# Fitting an antibody Fv to a response regulator receiver protein

The starting design is an antibody Fv set against a response regulator receiver protein from Virgisporangium.

Target sequence: MSRIVTMDGSPELAAELADVLPRQWRMSTDDPRWVDAIVLVRPDRMRVKRTRAEYPDTPILALVDHDAPVAEVVGVLEAGADACVRDGRPDLVGDHLRAYSGNTPRRFSAA

Starting design: VH: QVQLQQSGAELVKPGASVKLSCKASGYTSTKGPMNWVRQRPEQGLEWIGWIVFKNGEAQYNEKFKGKATLTTDTSSSTAYMQLSRLTSEDSAVYFCARYRLVPVILYWGQGTLVTVSA VL: DIVMTQSPATLSVTPGDRVSLSCRASQSISSKLHWYQQKSHESPRLLIKYSKSLASGIPSRFSGSGSGSDFTLSINSVEPEDVGVYYCQNDLQDPPTFGAGTKLELK

A model of the two together, with the target as the first chain:
């Protein structure tokens, strides 16, 4: 069964991530009825909180700048992100998604 | 489809408070944040804040702290915004909106006109 | 807050004209810029997301370009139904901020 990842990023970054997705994963191109993982590009704390509020149980990955300070990384994790990935490594996003695929319970979007 | 039905126009005096309502329906109507936006005459749109139905968590644009108070009633799927200590600068159309960040999606209520007049 | 500056404030056009509306951000927002149309007596409608991507159901005469801090909305052949106000919105961080709008009107 395919898993859906969506992101708040540029088409260029979305294409890069789509090229490295694990076989079970597909990048969303429109309004999906369910989302199995979310990628936020350079989010602040309020955006992470708002996304967690929309998706209480969905894995949230935060992409931050390569040189982002530790305080920023801690802040997005405290706001509700499940992981933080530094810029320049889309393969690490794939690794996180691969881990979710193996042991993550299936989730349904709230209706 | 998400549908947002807002309460009717308000005419109020300076110094008063008003409580606006936004009733949501549809498959995602009560699961995510309800957003509020102000549009003053011949001016742009201003984000006020958002509130989550389930737990009442709210976040405010700093500009509106102390002016706006967001609440919800999950049993009726209704979000509320109270505007306090009104002045003529608060005369505007107020929208509720389901603004989803990922992917970007907006559903708007029809707006509520608030007129503050002496 | 990130300030969004739109120009011109008003644009008077004849149907069939090709027009461009400008939006500038006070700092780089990458491509996290959305365009909205608000017709008279209506709620805003999403036209373009992430600077260039046409929203569902929007006619192909609309297009967007730009990245960083300078963005453009283009209409390649204006229709009478395109009259209204056009807003750009920064979506890099919260709170999202909007420009003051460009009013498109018929001559």

Numbering is sequential along each chain, and binder residues are marked heavy or light. Light Asp91 and Asp94 form salt bridges with target Arg47, while heavy Trp50 and Tyr99 lie against target Arg50 on the same helix. Heavy Val102 rests on the target's strands, and heavy Arg100 pairs with target Asp31.

Nothing here is measured: the structures and the effects of changes all come from structure prediction. Each round modifies the best design so far, the incumbent.

## Round 1: heavy p.Glu57Val

What does heavy p.Glu57Val do in CDR-H2? Predicted affinity decreases sharply. The glutamate only grazes target Lys49, yet with valine the model finds no reliable pose. Losing a negative charge near that lysine may matter, though so faint a contact hardly explains the size of the drop.

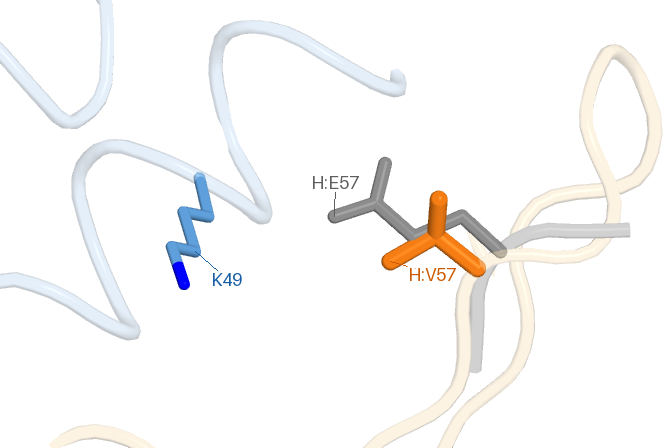
Heavy p.Glu57Val laid onto the earlier pose near target Lys49, with the old side chain gray, the new one orange and the target blue. These views use one predicted model apiece and draw its polar contacts as dashes; some don't hold up in repeat predictions, and the text doesn't count them.

## Round 2: heavy p.Lys31Glu, light p.Gln93Gly

How do heavy p.Lys31Glu and light p.Gln93Gly fare together? Predicted affinity decreases. Heavy residue 31 trades faint contacts around target Glu54 for one with Arg33, while light Gly93 keeps the backbone hydrogen bond to target Arg47. Charge reversal near Glu54 or a looser CDR-L3 could be responsible.

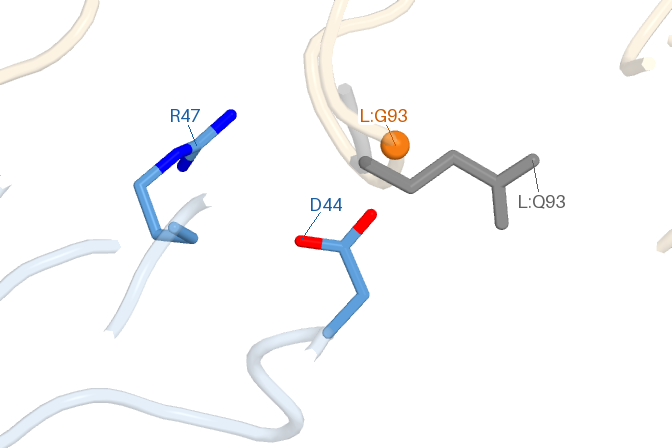
Light p.Gln93Gly with target Asp44 and Arg47.

## Round 3: heavy p.Tyr27Asp, light p.Ser30Tyr, light p.Asp91Ser

What follows from combining heavy p.Tyr27Asp with light p.Ser30Tyr and p.Asp91Ser? Predicted affinity increases, and this becomes the incumbent. The pose shifts, and heavy residue 27 leaves the target's terminal Ala111 for a salt bridge with Arg33. Light Tyr30 lies against target Arg42 and hydrogen-bonds to Asp65, where serine made no lasting contact. Light Ser91 gives up the salt bridge to target Arg47 but retains the backbone bond. The new contacts plausibly outweigh the losses, but no single change can be credited.

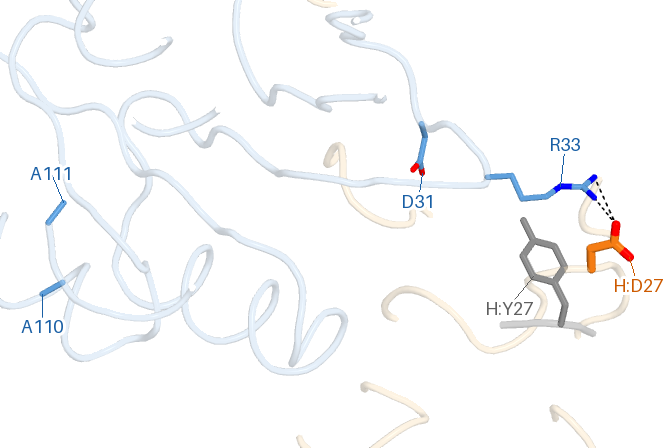
Heavy p.Tyr27Asp with target Asp31, Arg33, Ala110 and Ala111.

## Round 4: heavy p.Thr30Ile, light p.Leu92Val

What about heavy p.Thr30Ile with light p.Leu92Val? Predicted affinity decreases steeply. Heavy residue 30 brushes target Arg33 instead of Glu54, and light residue 92 loses its slight touch on target Arg42. Elsewhere, heavy Pro103 leaves target Asp8. These small differences do not account for the result.

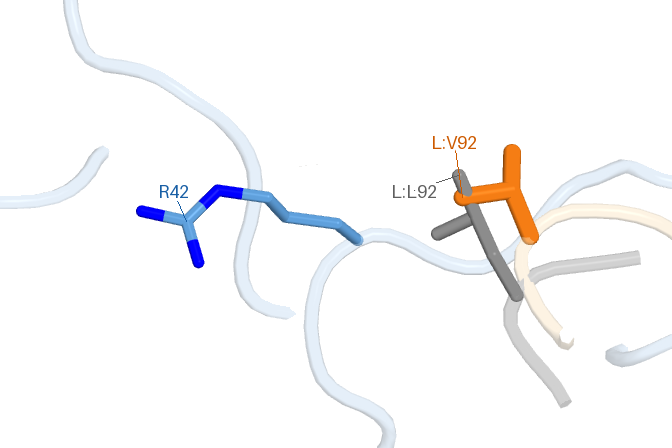
Light p.Leu92Val with target Arg42.

## Round 5: light p.Pro95Gln

Does light p.Pro95Gln make a difference in CDR-L3? Predicted affinity increases, and the change is kept. Neither residue has a steady contact with the target, so the contacts offer no explanation. Removing proline's backbone constraint may help the loop position neighboring light Asp94.

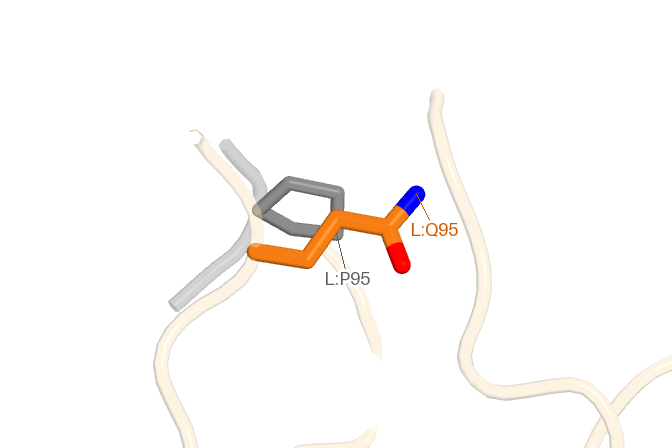
Light p.Pro95Gln, with no target residue close enough to draw.

## Round 6: light p.Ser91Leu

How does the same loop respond to light p.Ser91Leu? There is a large decrease in predicted affinity. The backbone hydrogen bond to target Arg47 fades to a glancing contact, and heavy Tyr99 comes away from target Arg50. Aspartate and serine both support that backbone bond, suggesting that a bulkier, nonpolar side chain displaces the loop.

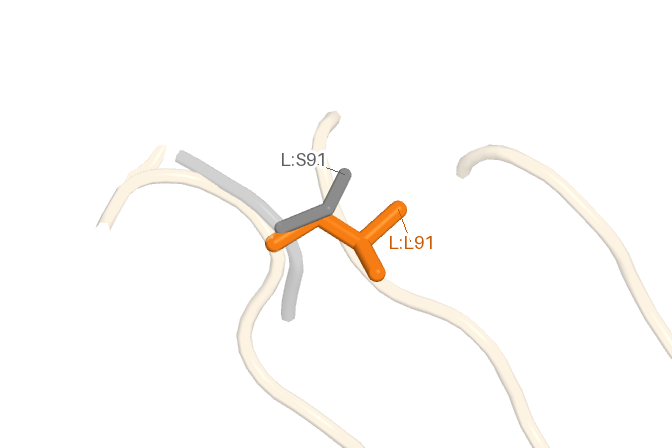
Light p.Ser91Leu, with no target residue near enough to be shown.

## Round 7: heavy p.Pro33Asn, light p.Asp94Pro

What happens with heavy p.Pro33Asn and light p.Asp94Pro? Predicted affinity decreases greatly, and no dependable pose emerges. In the incumbent, heavy Pro33 rests on target Arg50, while light Asp94 forms salt bridges with target Arg47 and Arg50 and a backbone hydrogen bond with Asp44. Proline has neither the charge nor a backbone NH, though either change could contribute.

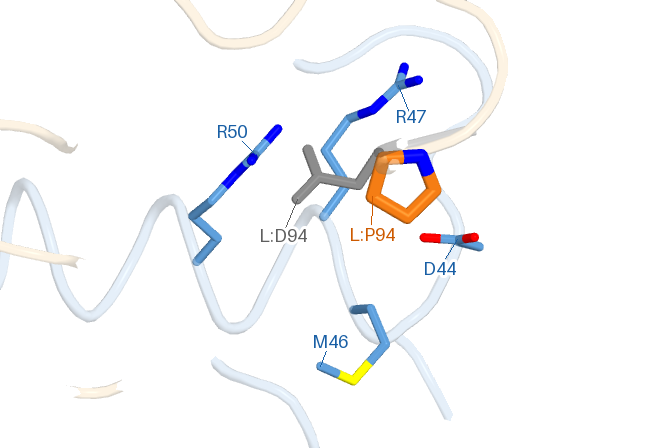
Light p.Asp94Pro with target Asp44, Met46, Arg47 and Arg50.

## Round 8: heavy p.Arg100Thr

Where does heavy p.Arg100Thr leave CDR-H3? Predicted affinity is essentially unchanged, and the incumbent stays. Threonine still sits against target Asp31, without arginine's salt bridge or its hydrogen bond to the target Pro32 backbone. New hydrogen bonds from heavy Thr28 to target Asp31 and heavy Lys54 to target Glu54 may compensate.

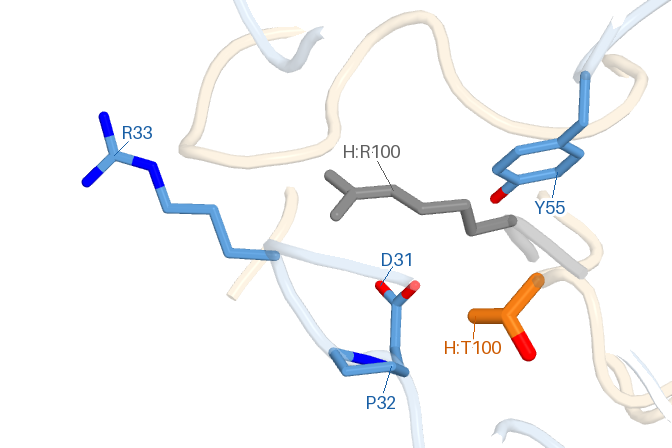
Heavy p.Arg100Thr with target Asp31, Pro32, Arg33 and Tyr55.

## Round 9: heavy p.Lys31Ser, p.Pro103Arg, p.Tyr107Val

What comes of heavy p.Lys31Ser, p.Pro103Arg and p.Tyr107Val together? Predicted affinity decreases markedly. Heavy residue 31 stops packing against target Tyr55, and heavy residue 107 loses a faint touch on target Asp31. Where heavy Pro103 lay against target Asp8 and Arg47, arginine reaches toward Ser28 and Thr29. Light Ser91 also loses its bond to target Arg47. A reshaped CDR-H3 is one possible cause.

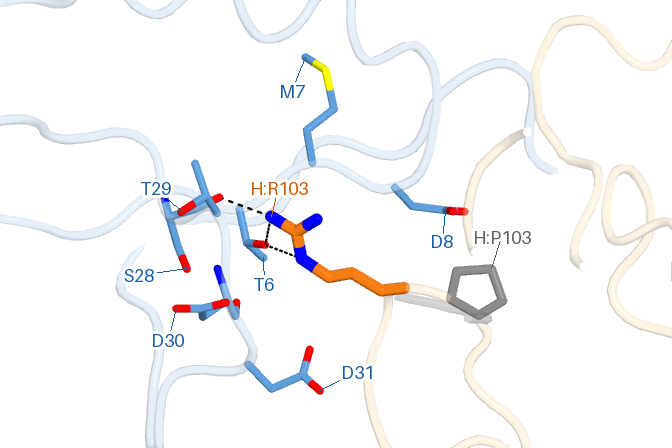
Heavy p.Pro103Arg with target Thr6 through Asp8 and Ser28 through Asp31.

## Round 10: light p.Asp94Gln

What is the effect of light p.Asp94Gln alone? Predicted affinity decreases. Glutamine stays against target Met46 but loses the salt bridges to Arg47 and Arg50 and the backbone bond to Asp44. Polarity alone appears insufficient: these arginines seem to favor a short, negatively charged partner.

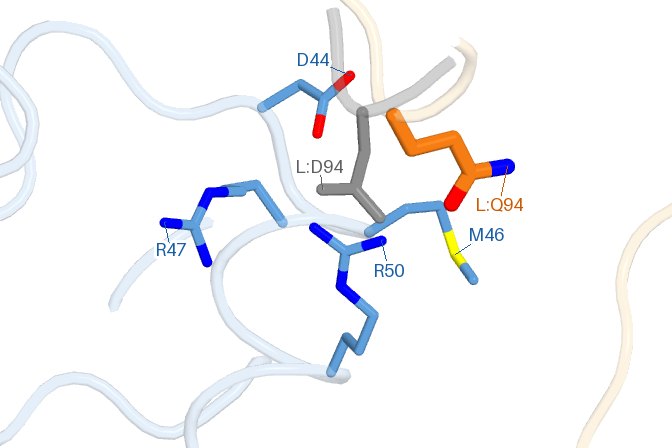
Light p.Asp94Gln with target Asp44, Met46, Arg47 and Arg50.

## Round 11: heavy p.Tyr99Trp, p.Tyr107Phe

How do the aromatic swaps heavy p.Tyr99Trp and p.Tyr107Phe play out? Predicted affinity holds about level, so neither is kept. Heavy Trp99 still lies against target Arg50 without tyrosine's hydrogen bond, and heavy Phe107 loses a marginal contact with target Asp31. An aromatic face against the arginine may matter more than the hydroxyl.

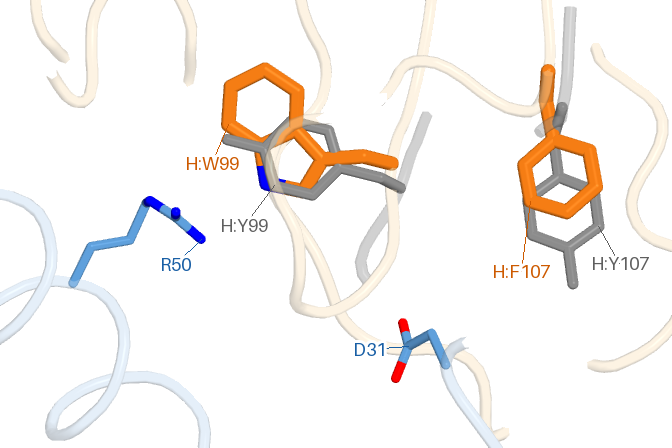
Heavy p.Tyr99Trp and p.Tyr107Phe with target Asp31 and Arg50.

## Round 12: light p.Tyr50Asn

What does light p.Tyr50Asn do in CDR-L2? It brings a decrease in predicted affinity. Tyrosine covers the target from Asp8 to Pro11 and hydrogen-bonds to Asp8 and the Gly9 backbone, whereas asparagine only skims Gly9. The smaller side chain probably cannot span this stretch.

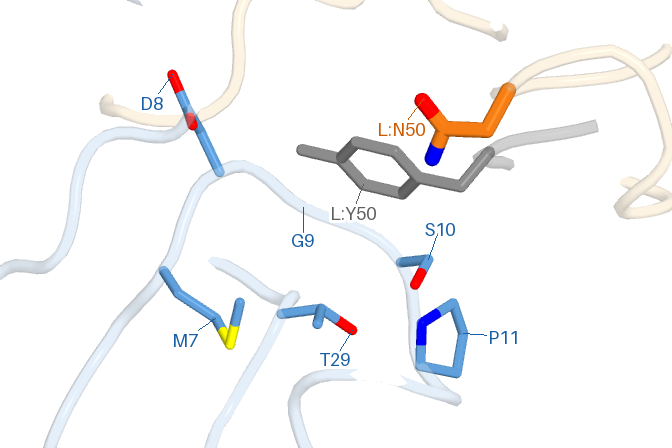
Light p.Tyr50Asn with target Met7 through Pro11 and Thr29.

## Round 13: heavy p.Asp27Ser, light p.Tyr50Thr, light p.Ser53Lys

And heavy p.Asp27Ser combined with light p.Tyr50Thr and p.Ser53Lys? Predicted affinity decreases. Heavy residue 27 lets go of target Arg33, and light Thr50 keeps only the contact with target Pro11. Light Lys53 gains a salt bridge to target Asp30, where serine merely brushed Pro11. The result fits the previous round's cost of removing the ring, though the changes cannot be separated.

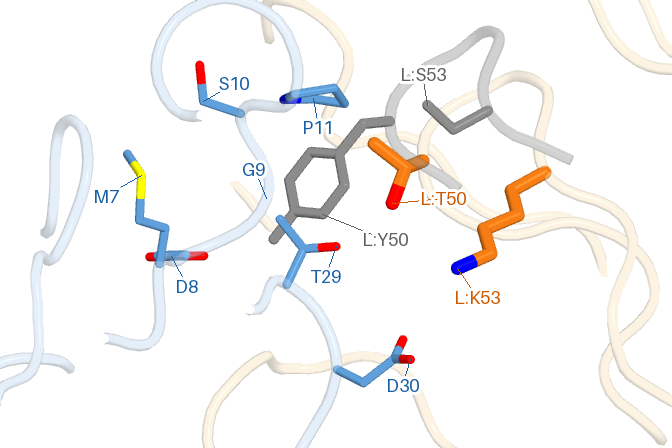
Light p.Tyr50Thr and p.Ser53Lys with target Met7 through Pro11, Thr29 and Asp30.

## Round 14: heavy p.Val102Leu, p.Leu106Pro

What do heavy p.Val102Leu and p.Leu106Pro bring to CDR-H3? Predicted affinity increases, and both pass into the incumbent. Heavy Val102 has been only loosely in touch with the target, whereas leucine settles against Thr6, Asp8, Thr29 and Asp30. Heavy Pro106 gives up leucine's contact with target Asp31. The longer side chain may fill space, and proline may stiffen the loop, but neither is tested alone.

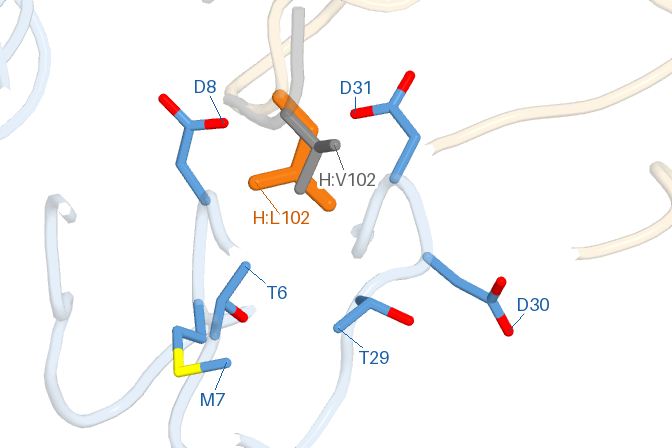
Heavy p.Val102Leu with target Thr6 through Asp8 and Thr29 through Asp31.

## Round 15: heavy p.Leu101Arg, light p.Tyr30Arg, light p.Asp94Asn

How does the design take heavy p.Leu101Arg with light p.Tyr30Arg and p.Asp94Asn? Predicted affinity decreases sharply, leaving no trustworthy pose. In the incumbent, heavy Leu101 nestles among target Thr6, Val35, Ile38 and Tyr55, a largely nonpolar setting ill suited to a charge. Light Arg30 would replace a ring beside target Arg42 with a like charge, and light Asn94 cannot form salt bridges with target Arg47 and Arg50. Any of these could be costly.

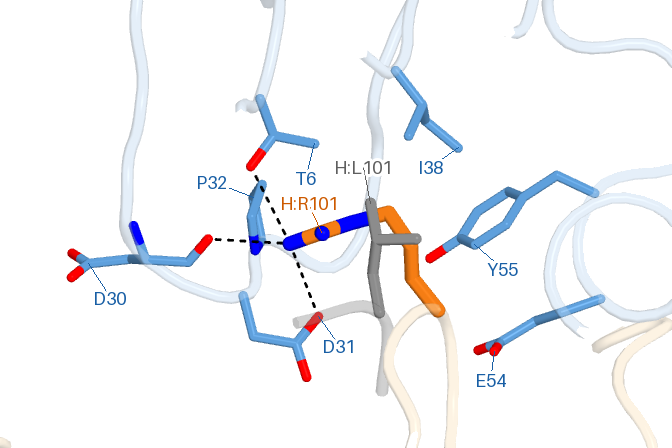
Heavy p.Leu101Arg with target Thr6, Asp30, Asp31, Pro32, Ile38, Glu54 and Tyr55.

## Round 16: heavy p.Arg100Leu

What does heavy p.Arg100Leu produce? Predicted affinity stays about the same, and the incumbent stands. Leucine remains against target Asp31 but lacks the salt bridge and the hydrogen bonds to target Asp31 and Pro32. As with threonine, the positive charge appears dispensable.

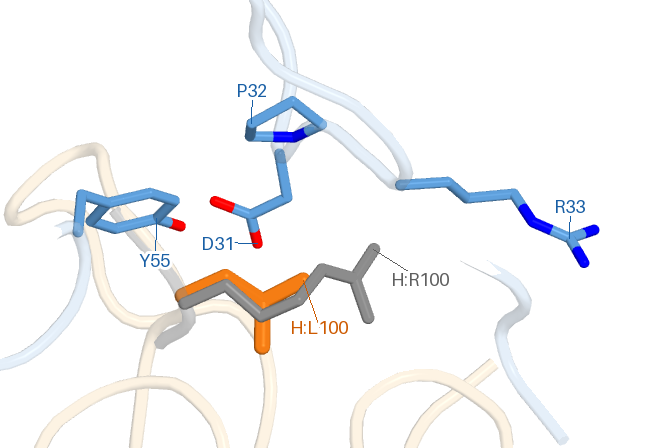
Heavy p.Arg100Leu with target Asp31, Pro32, Arg33 and Tyr55.

## The resulting design

The best design comes from round 14. It carries heavy p.Tyr27Asp, p.Val102Leu and p.Leu106Pro with light p.Ser30Tyr, p.Asp91Ser and p.Pro95Gln. Its predicted affinity is far above the start's, and its interface is modelled with confidence.

Final design: VH: QVQLQQSGAELVKPGASVKLSCKASGDTSTKGPMNWVRQRPEQGLEWIGWIVFKNGEAQYNEKFKGKATLTTDTSSSTAYMQLSRLTSEDSAVYFCARYRLLPVIPYWGQGTLVTVSA VL: DIVMTQSPATLSVTPGDRVSLSCRASQSIYSKLHWYQQKSHESPRLLIKYSKSLASGIPSRFSGSGSGSDFTLSINSVEPEDVGVYYCQNSLQDQPTFGAGTKLELK

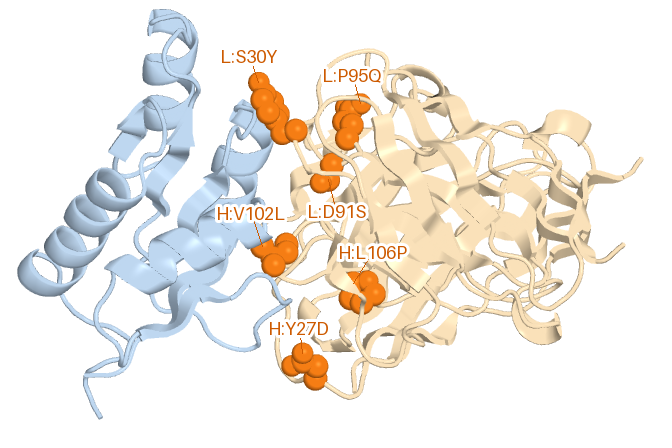
The whole final complex, with the target pale blue, the binder pale orange and side chains that differ from the start as orange spheres.

## What this target wants

The predictions favor acidic partners for the target's basic helix: light Asp94 for Arg47 and Arg50, and heavy Glu57, which pairs with target Lys49 in the final model. They also favor a small polar residue at light 91, glutamine over proline at light 95, and tyrosine at light 50 to cover target Asp8 to Pro11.

With less certainty, since these positions change only in combinations, they favor leucines at heavy 101 and 102 against the target's strands, proline at heavy 103, aspartate at heavy 27 for target Arg33, and tyrosine at light 30 for target Arg42 and Asp65. Heavy 99 appears to accept tyrosine or tryptophan, and heavy 100 tolerates charged, polar or nonpolar side chains.

The predictions argue against neutralizing light 94 or heavy 57, placing a bulky nonpolar residue at light 91, and shrinking light 50.